The surface this binder covers is formed by two stretches of the target, each part helix and part loop, where exposed hydrophobic side chains lie among polar groups. The target is an antitoxin Xre/MbcA/ParS-like toxin-binding domain-containing protein from Actinomycetota, possibly just one domain of it, and the binder is a nanobody. All structures here are computer models, and every effect on binding is predicted from them rather than measured.

Target sequence: MTPAPPPPEGRLLVGPFLTEREFERRVHAPRGSVRDHAFLLRIDGLLSLEPVYPVFQLDGDVVRADMAWLVTLLKKTMSDLDACDWVYRHSDSLAGLTPIEWLNRSLSLEEAARAIPHG

Starting nanobody: DVQLVESGGGLVHPGGSLRLSCAASGRTFSRYAMGWFRQAPGKDREFVAAISWTGRSTYYADSVQGRFTISRDNDKNSVYLQMNSLKPEDTAVYYCAALEFGSILRYEELYDYWGRGTQVTVSS

A model of the two together, with the target as the first chain:
Amino acid sequence: MTPAPPPPEGRLLVGPFLTEREFERRVHAPRGSVRDHAFLLRIDGLLSLEPVYPVFQLDGDVVRADMAWLVTLLKKTMSDLDACDWVYRHSDSLAGLTPIEWLNRSLSLEEAARAIPHG
Amino acid sequence: DVQLVESGGGLVHPGGSLRLSCAASGRTFSRYAMGWFRQAPGKDREFVAAISWTGRSTYYADSVQGRFTISRDNDKNSVYLQMNSLKPEDTAVYYCAALEFGSILRYEELYDYWGRGTQVTVSS
């Protein structure tokens, strides 16, 4: 499958991306168990014929637990696309870091959660 | 869709051992990652241990590493927690949890199904 082009309108959509089957294989999950979980980011029906999953939510062959937790909060207020964009946007609330940089430095997960936009 | 029932709790002296069991009913136990969590009175529930759907990967909270062992028997639809060298701070209600994903996750919010818990009391 050829990856879809990036979305218009300036959203950051950082790859690489995996198909559902590739994601299952990467994380050693049973067939059909990687689906629309509230703790996963997936892009469905917009950029590709099948759902794709950004790799930044993985550490090697393991789902990043802190990202998964944060994603459950993000998806209460925004789409998967908006969440993918937010994770790579600089935030004054996070001392100018992006949320992904904040998490990569093992900084407070609770502060990252407080930086989620309310609307 | 999955019901979980914990057993094996009880009263034990410090230094003793207990083996907790969690029996699953419903479909496809072999597709679930399983976790144990515990909650002491007046405290937040905390992660104890998790095991992947195949049993090949395990993960433990620092406070129990080396003393507790998680295992599973997919033929019996069961997950176990062997607790050795028990301490008074291990006193808690222990909960079994399941997630149809396969990977080990330590945050309770990510698990789909929960048992009612079994009490473990470590006291002289």
């Amino acid at each position: 499958m050829t990856p879809a082009p990036p979305p218009p309108e300036g959203r950051l959509l950082v790859g690489p991306f995996l198909t559902e089957r590739e994601f299952e294989r990467r994380v050693h999950a049973p067939r059909g168990s990687v689906r629309d979980h509230a703790f996963l980011l997936r892009i469905d029906g917009l950029l590709s014929l099948e759902p794709v999953y950004p790799v930044f939510q993985l550490d090697g062959d393991v789902v990043r637990a802190d990202m998964a937790w944060l994603v459950t909060l993000l998806k209460k207020t925004m789409s998967d696309l908006d969440a993918c964009d937010w994770v790579y946007r600089h935030s004054d609330s996070l001392a100018g870091l992006t949320p992904i940089e904040w998490l990569n430095r093992s900084l407070s997960l609770e502060e990252a959660a407080r930086a989620i936009p309310h609307g | 869709d999955v019901q979980l029932v914990e057993s094996g709790g009880g009263l034990v002296h410090p230094g003793g051992s207990l083996r907790l069991s969690c029996a699953a009913s419903g479909r496809t136990f072999s597709r679930y990652a399983m976790g144990w969590f515990r909650q002491a009175p007046g405290k937040d529930r905390e992660f104890v241990a998790a095991i992947s759907w195949t049993g090949r990967s395990t993960y433990y909270a620092d406070s129990v590493q080396g003393r507790f062992t998680i295992s599973r028997d997919n033929d019996k639809n069961s997950v176990y927690l062997q607790m050795n060298s028990l301490k008074p701070e291990d006193t808690a209600v222990y909960y079994c949890a399941a997630l149809e994903f396969g990977s080990i996750l330590r945050y309770e919010e990510l698990y789909d199904y929960w048992g009612r818990g079994t009490q473990v009391t470590v006291s002289s």

Numbering runs sequentially along each chain, without an antibody numbering scheme. At the start, the nanobody's CDR1 and CDR2 meet the target loop at His28, Ala29 and Pro30. Its CDR3 lies across the target's Phe39 and Val63 and continues to the helix bearing Ala65, Ala68 and Trp69.

The first step combines Y107R and L110R in CDR3, and scores far below the starting design. The binder's Tyr107 originally rests against the target's Ala65, Asp66, Trp69 and Leu109, and its Leu110 against Ala68. The variant has no reliable pose from which to read new contacts. Two charges may be too much for this largely nonpolar helix face, but the edits cannot be judged separately.

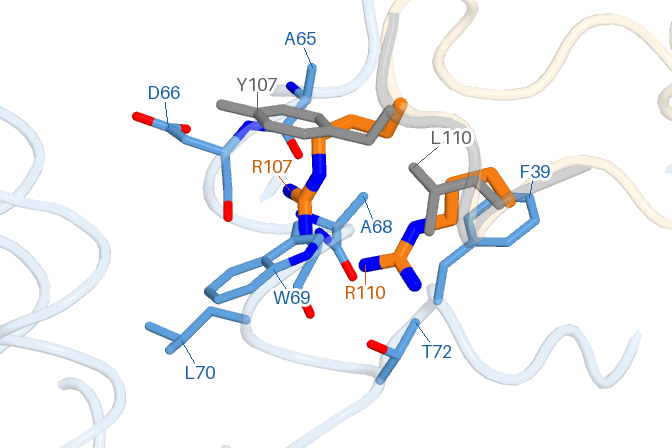
Y107R and L110R laid onto the earlier pose near the target's Ala65, Ala68 and Trp69, with old side chains in gray, new ones in orange and target residues in blue. Only one of the repeated predictions is pictured each time, with dashes for its possible hydrogen bonds; some don't hold up in repeat predictions, and the text doesn't count them.

With S103G and Y107R, predicted affinity increases, and both edits are kept. The binder's Gly103 gives up serine's hydrogen bond to the backbone of target Val27 and only brushes that region. Arg107 still lies against the target's Ala65 and Trp69, but lacks tyrosine's contacts with Asp66 and Leu109. The binder's Leu99 also leaves target Phe39, and its Glu100 loses a backbone hydrogen bond to His37. These losses do not explain a gain, though glycine might let the loop settle more comfortably. Since Arg107 is acceptable here, L110R becomes the likelier culprit in the previous step.

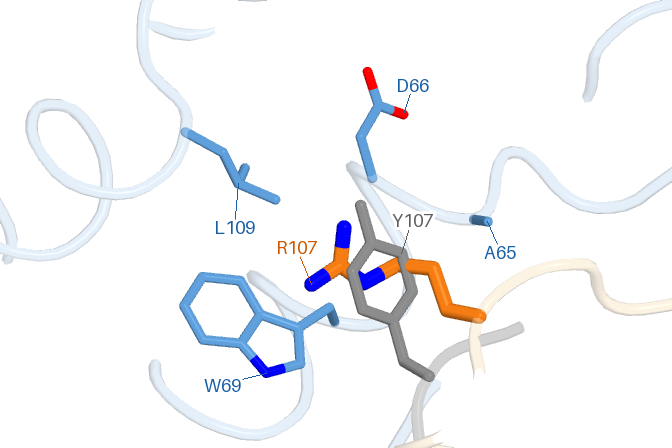
Y107R beside the target's Ala65, Asp66, Trp69 and Leu109.

Next come S52H in CDR2 and R107I, which together are predicted to destabilize the complex severely. In the best design so far, the binder's Ser52 just grazes target His28, while Arg107 meets Ala65 and Trp69. Neither replacement can be placed with confidence. Histidine may be too bulky, or branched isoleucine may fit poorly against the tryptophan.

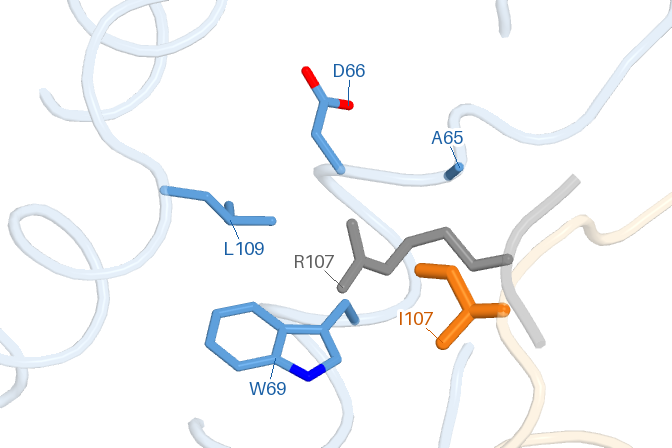
R107I with the target's Ala65, Asp66, Trp69 and Leu109.

L110P alone scores far below the best design so far. The binder's Leu110 sits against target Ala68, and with proline the model finds no dependable binding arrangement. Proline shortens the hydrophobic reach, removes a backbone NH and restricts the chain, so the cost could lie in packing or in the shape of CDR3.

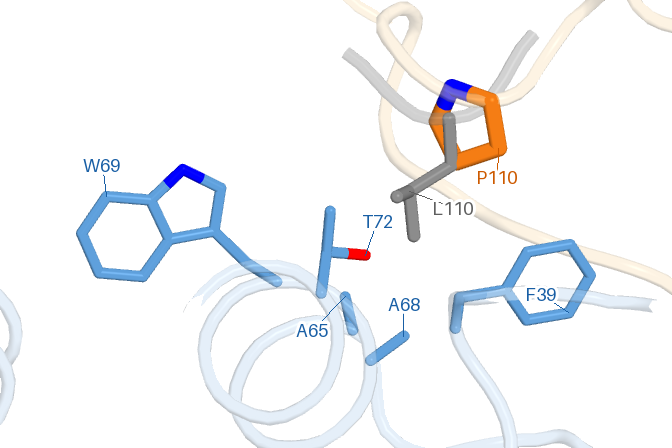
L110P near the target's Phe39, Ala68 and Trp69.

In CDR1, R31L brings a large decrease in predicted affinity. The binder's Arg31 lies along target Pro30 and hydrogen-bonds to the backbone of the target's own Arg31. With leucine the pose becomes uncertain. Leucine could cover a proline ring, but its side chain cannot donate a hydrogen bond, which suggests that nonpolar contact is not enough here.

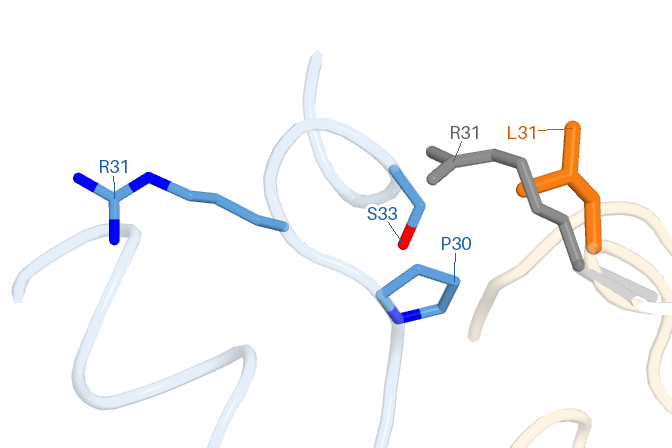
R31L laid onto the earlier pose beside the target's Pro30, Arg31 and Ser33.

The pair S57R and I104V is predicted to stabilize the complex, and both edits carry forward. In CDR2, Ser57 touches and hydrogen-bonds to target His28. Arginine loses that bond but stays against the ring and reaches target Asp61 to form a salt bridge. In CDR3, Ile104 only skims the target's Val27, Val62 and Val63, whereas the smaller Val104 settles against Val62. Either change could contribute.

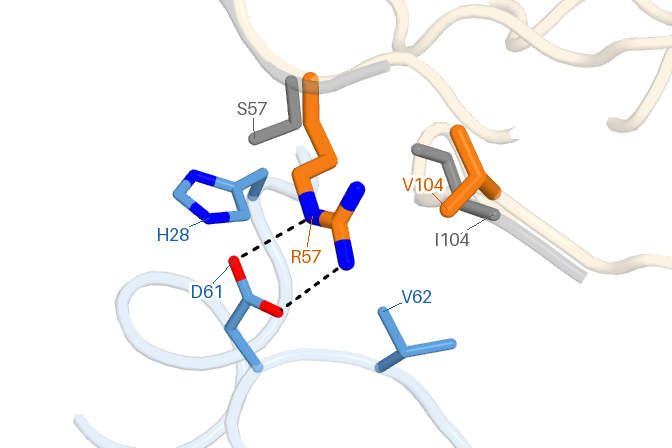
S57R and I104V with the target's His28, Asp61 and Val62.

A step with S52G and R57M scores far below this new best. The binder's Met57 still contacts the target's His28 and Asp61, but being neutral it cannot keep the salt bridge. Gly52 loses serine's faint contact with His28 and may also loosen CDR2. The missing charge pair is a plausible cause, though its share is unknown.

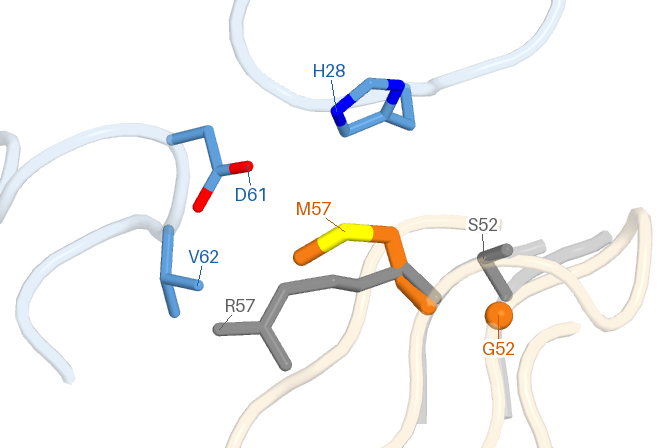
R57M and S52G near the target's His28, Asp61 and Val62.

When S52L is tried by itself, predicted affinity decreases sharply. The binder's Ser52 hardly reaches target His28, yet replacing it with leucine leaves no trustworthy pose. Variants with histidine and glycine here also fare badly, so serine's small size and hydroxyl may both help to shape CDR2.

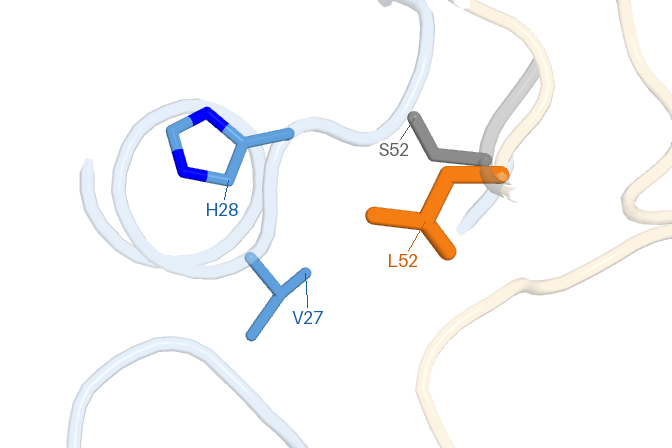
S52L beside the target's Val27 and His28.

The charge reversal E100R scores above the best design so far and is retained. The binder's Glu100 forms a salt bridge with target Arg35 in the starting model, but by now it only brushes Ser33 and His37. Arg100 does the same, so direct contacts do not account for the improvement. Longer-range electrostatics or an effect on the loop is possible.

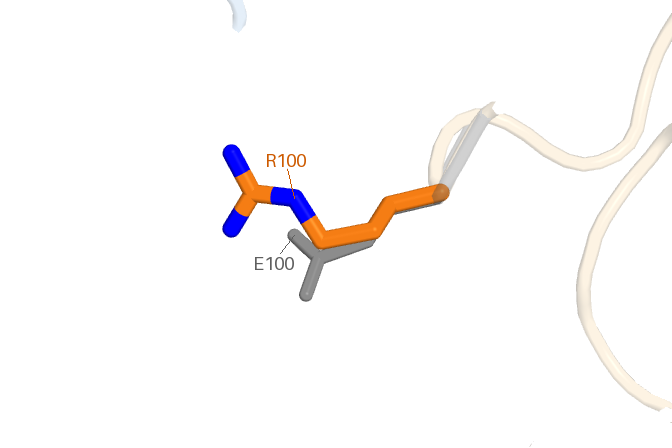
E100R, with no target residue close enough to be drawn.

R31Y together with L105Y is predicted to destabilize the complex greatly, and the variant cannot be positioned reliably. The first edit again removes the binder arginine that meets the target's Pro30 and the Arg31 backbone. The second replaces a leucine fitted against the target's Phe39, Val63 and Ala65 with a larger, rigid ring. Crowding is possible there, but the loss of arginine might be sufficient.

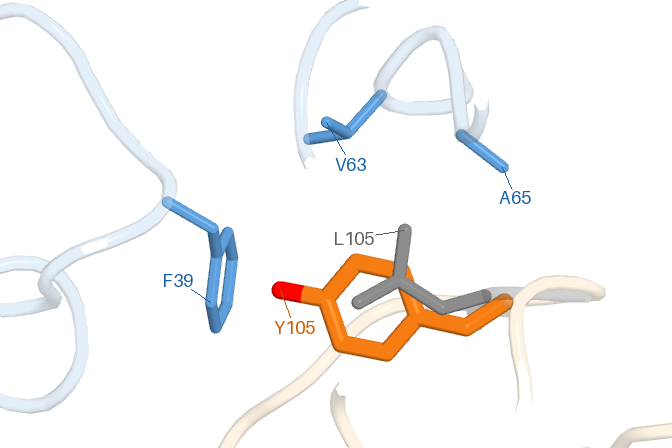
L105Y laid onto the earlier pose among the target's Phe39, Val63 and Ala65.

Predicted affinity increases with L99S, which joins the best design so far. Neither leucine nor serine at this binder position holds a consistent contact with the target at this stage, and the differences appear elsewhere. The binder's Tyr59 now meets target Val62 and its Arg106 hydrogen-bonds to the Val63 backbone, while Leu105 leaves Ala65. A smaller residue near the base of CDR3 may allow the binder to seat differently.

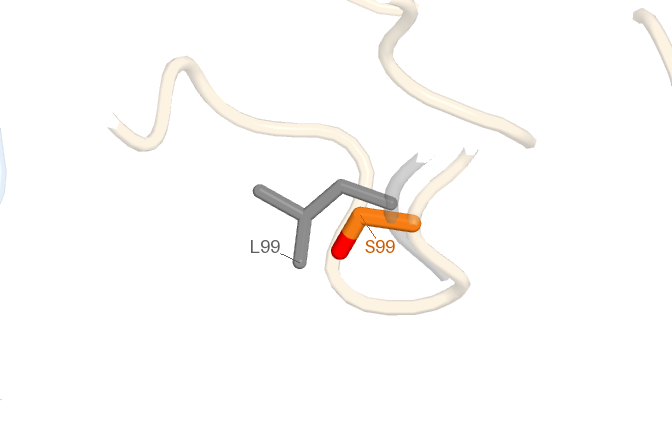
L99S, with no target residue near enough to appear.

The reversion R57S scores below the best design so far. The binder's Ser57 still touches target His28, but both the contact and the salt bridge with Asp61 disappear, and binder Tyr59 comes away from Val62. This single edit shows that Arg57 contributes in its own right, probably because it is both long enough to reach Asp61 and oppositely charged.

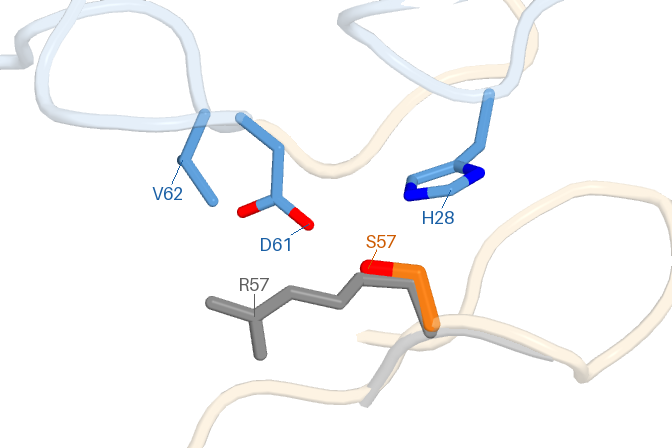
R57S with the target's His28, Asp61 and Val62.

Combining S52R and E109R causes a steep decrease in predicted affinity. Beforehand, the binder's Ser52 lies at the edge of target His28 and its Glu109 rests on Trp69. Afterward, no pose is convincing. Another bulky residue at position 52 fits the earlier pattern, so the result says little about the charge reversal at 109.

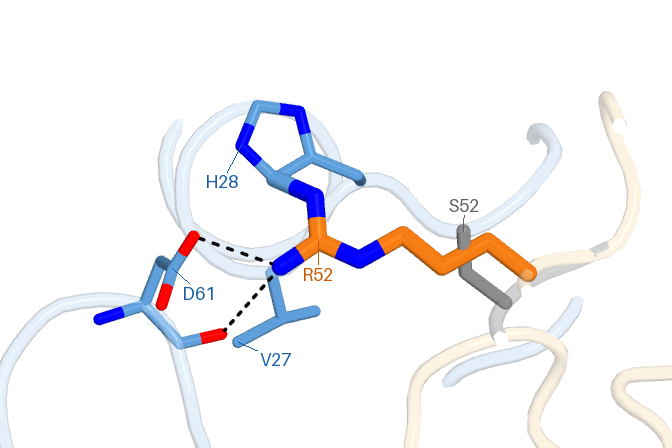
S52R near the target's Val27, His28 and Asp61.

R106M scores about level with the best design so far and is not adopted. The binder's Arg106 hydrogen-bonds to the backbone of target Val63 and touches Ala65, while methionine lies against Val62 instead. The binder's Tyr59 loses Val62, and its Leu110 picks up a contact with Ala68. New hydrophobic packing appears to offset what is lost.

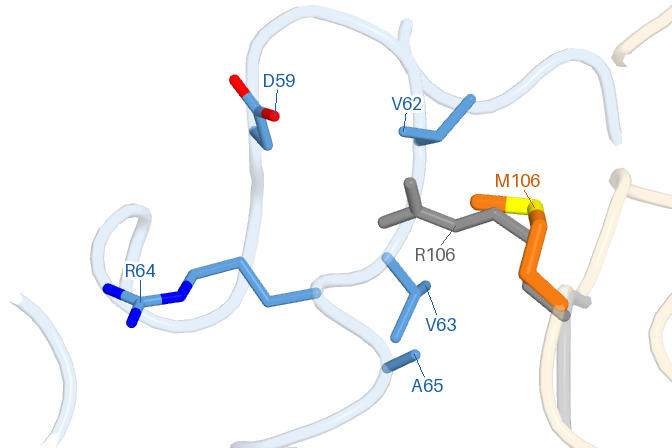
R106M among the target's Val62, Val63, Arg64 and Ala65.

The edit F101M is predicted to destabilize the complex by a wide margin. The binder's Phe101 fills a pocket lined by the target's Phe23, Val27, Val34, His37, Phe39, Leu40 and Val63. Methionine keeps the backbone hydrogen bond to Ser33 and part of the packing, but no longer meets Phe23, Val27 or Leu40. A gained contact between binder Leu110 and target Ala68 does not compensate. The pocket seems to need the breadth of the ring, which a thin, flexible chain cannot supply.

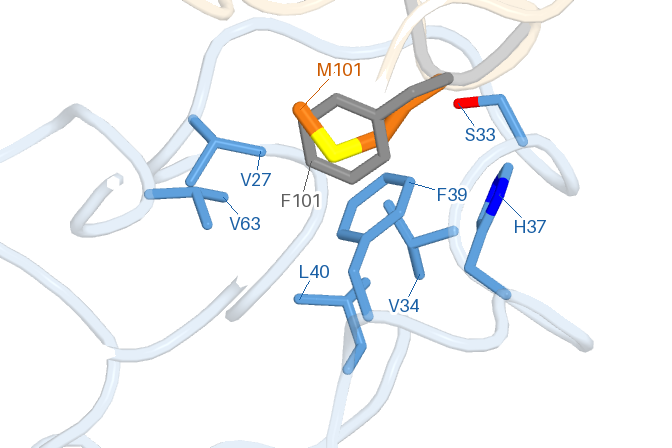
F101M surrounded by the target's Val27, Val34, His37, Phe39, Leu40 and Val63.

With R31I and R107Y, the variant scores far below the best design so far, and its placement is unresolved. The binder loses the arginine beside target Pro30, with its backbone hydrogen bond, and the arginine against Ala65 and Trp69. Tyr107 is compatible with the starting pose, whereas every variant lacking binder Arg31 fares badly, so R31I is the more likely cause.

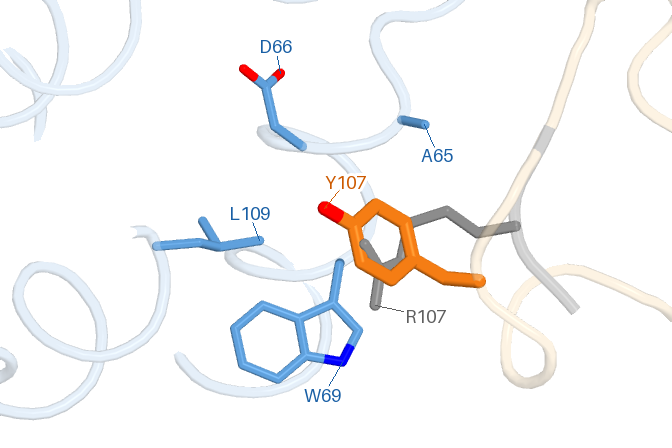
R107Y beside the target's Ala65, Asp66, Trp69 and Leu109.

The overall best design carries S57R, L99S, E100R, S103G, I104V and Y107R. It scores far above the start, and its interface is modelled with confidence.

Final nanobody: DVQLVESGGGLVHPGGSLRLSCAASGRTFSRYAMGWFRQAPGKDREFVAAISWTGRRTYYADSVQGRFTISRDNDKNSVYLQMNSLKPEDTAVYYCAASRFGGVLRREELYDYWGRGTQVTVSS

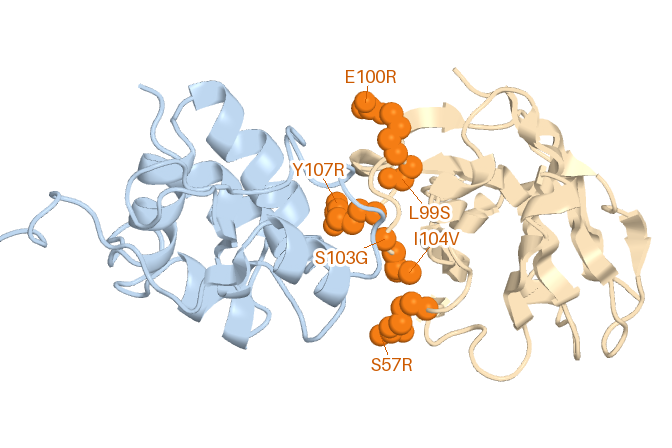
The whole final complex, with the target in pale blue, the binder in pale orange and the side chains that differ from the start as orange spheres.

Against this target, the predictions favor a hydrophobic anchor flanked by well-placed polar contacts. Binder position 101 needs a broad side chain such as phenylalanine in the pocket around the target's Phe23, Val27 and Leu40. Leu105 and Leu110 adjoin it, both lying against target Phe39 in the final model. Arginine is favored at binder position 31, where it meets Pro30 and the neighboring backbone, and at 57, where it pairs with Asp61. The binder's Trp53 covers the target's Ala29 and Pro30 and bonds to the His28 backbone throughout the comparison of start and finish, though it is never varied. Its Arg107 and Glu109 cover Trp69, and position 106 accepts arginine or methionine.

Positions with little direct contact matter too: the models prefer serine at binder positions 52 and 99 and arginine at 100, while Gly103 and Val104 are supported only as parts of paired edits. The predictions argue against thinning the anchor at 101, placing hydrophobic residues at 31, removing the positive charge at 57, enlarging Ser52, and putting proline, or probably arginine, at 110.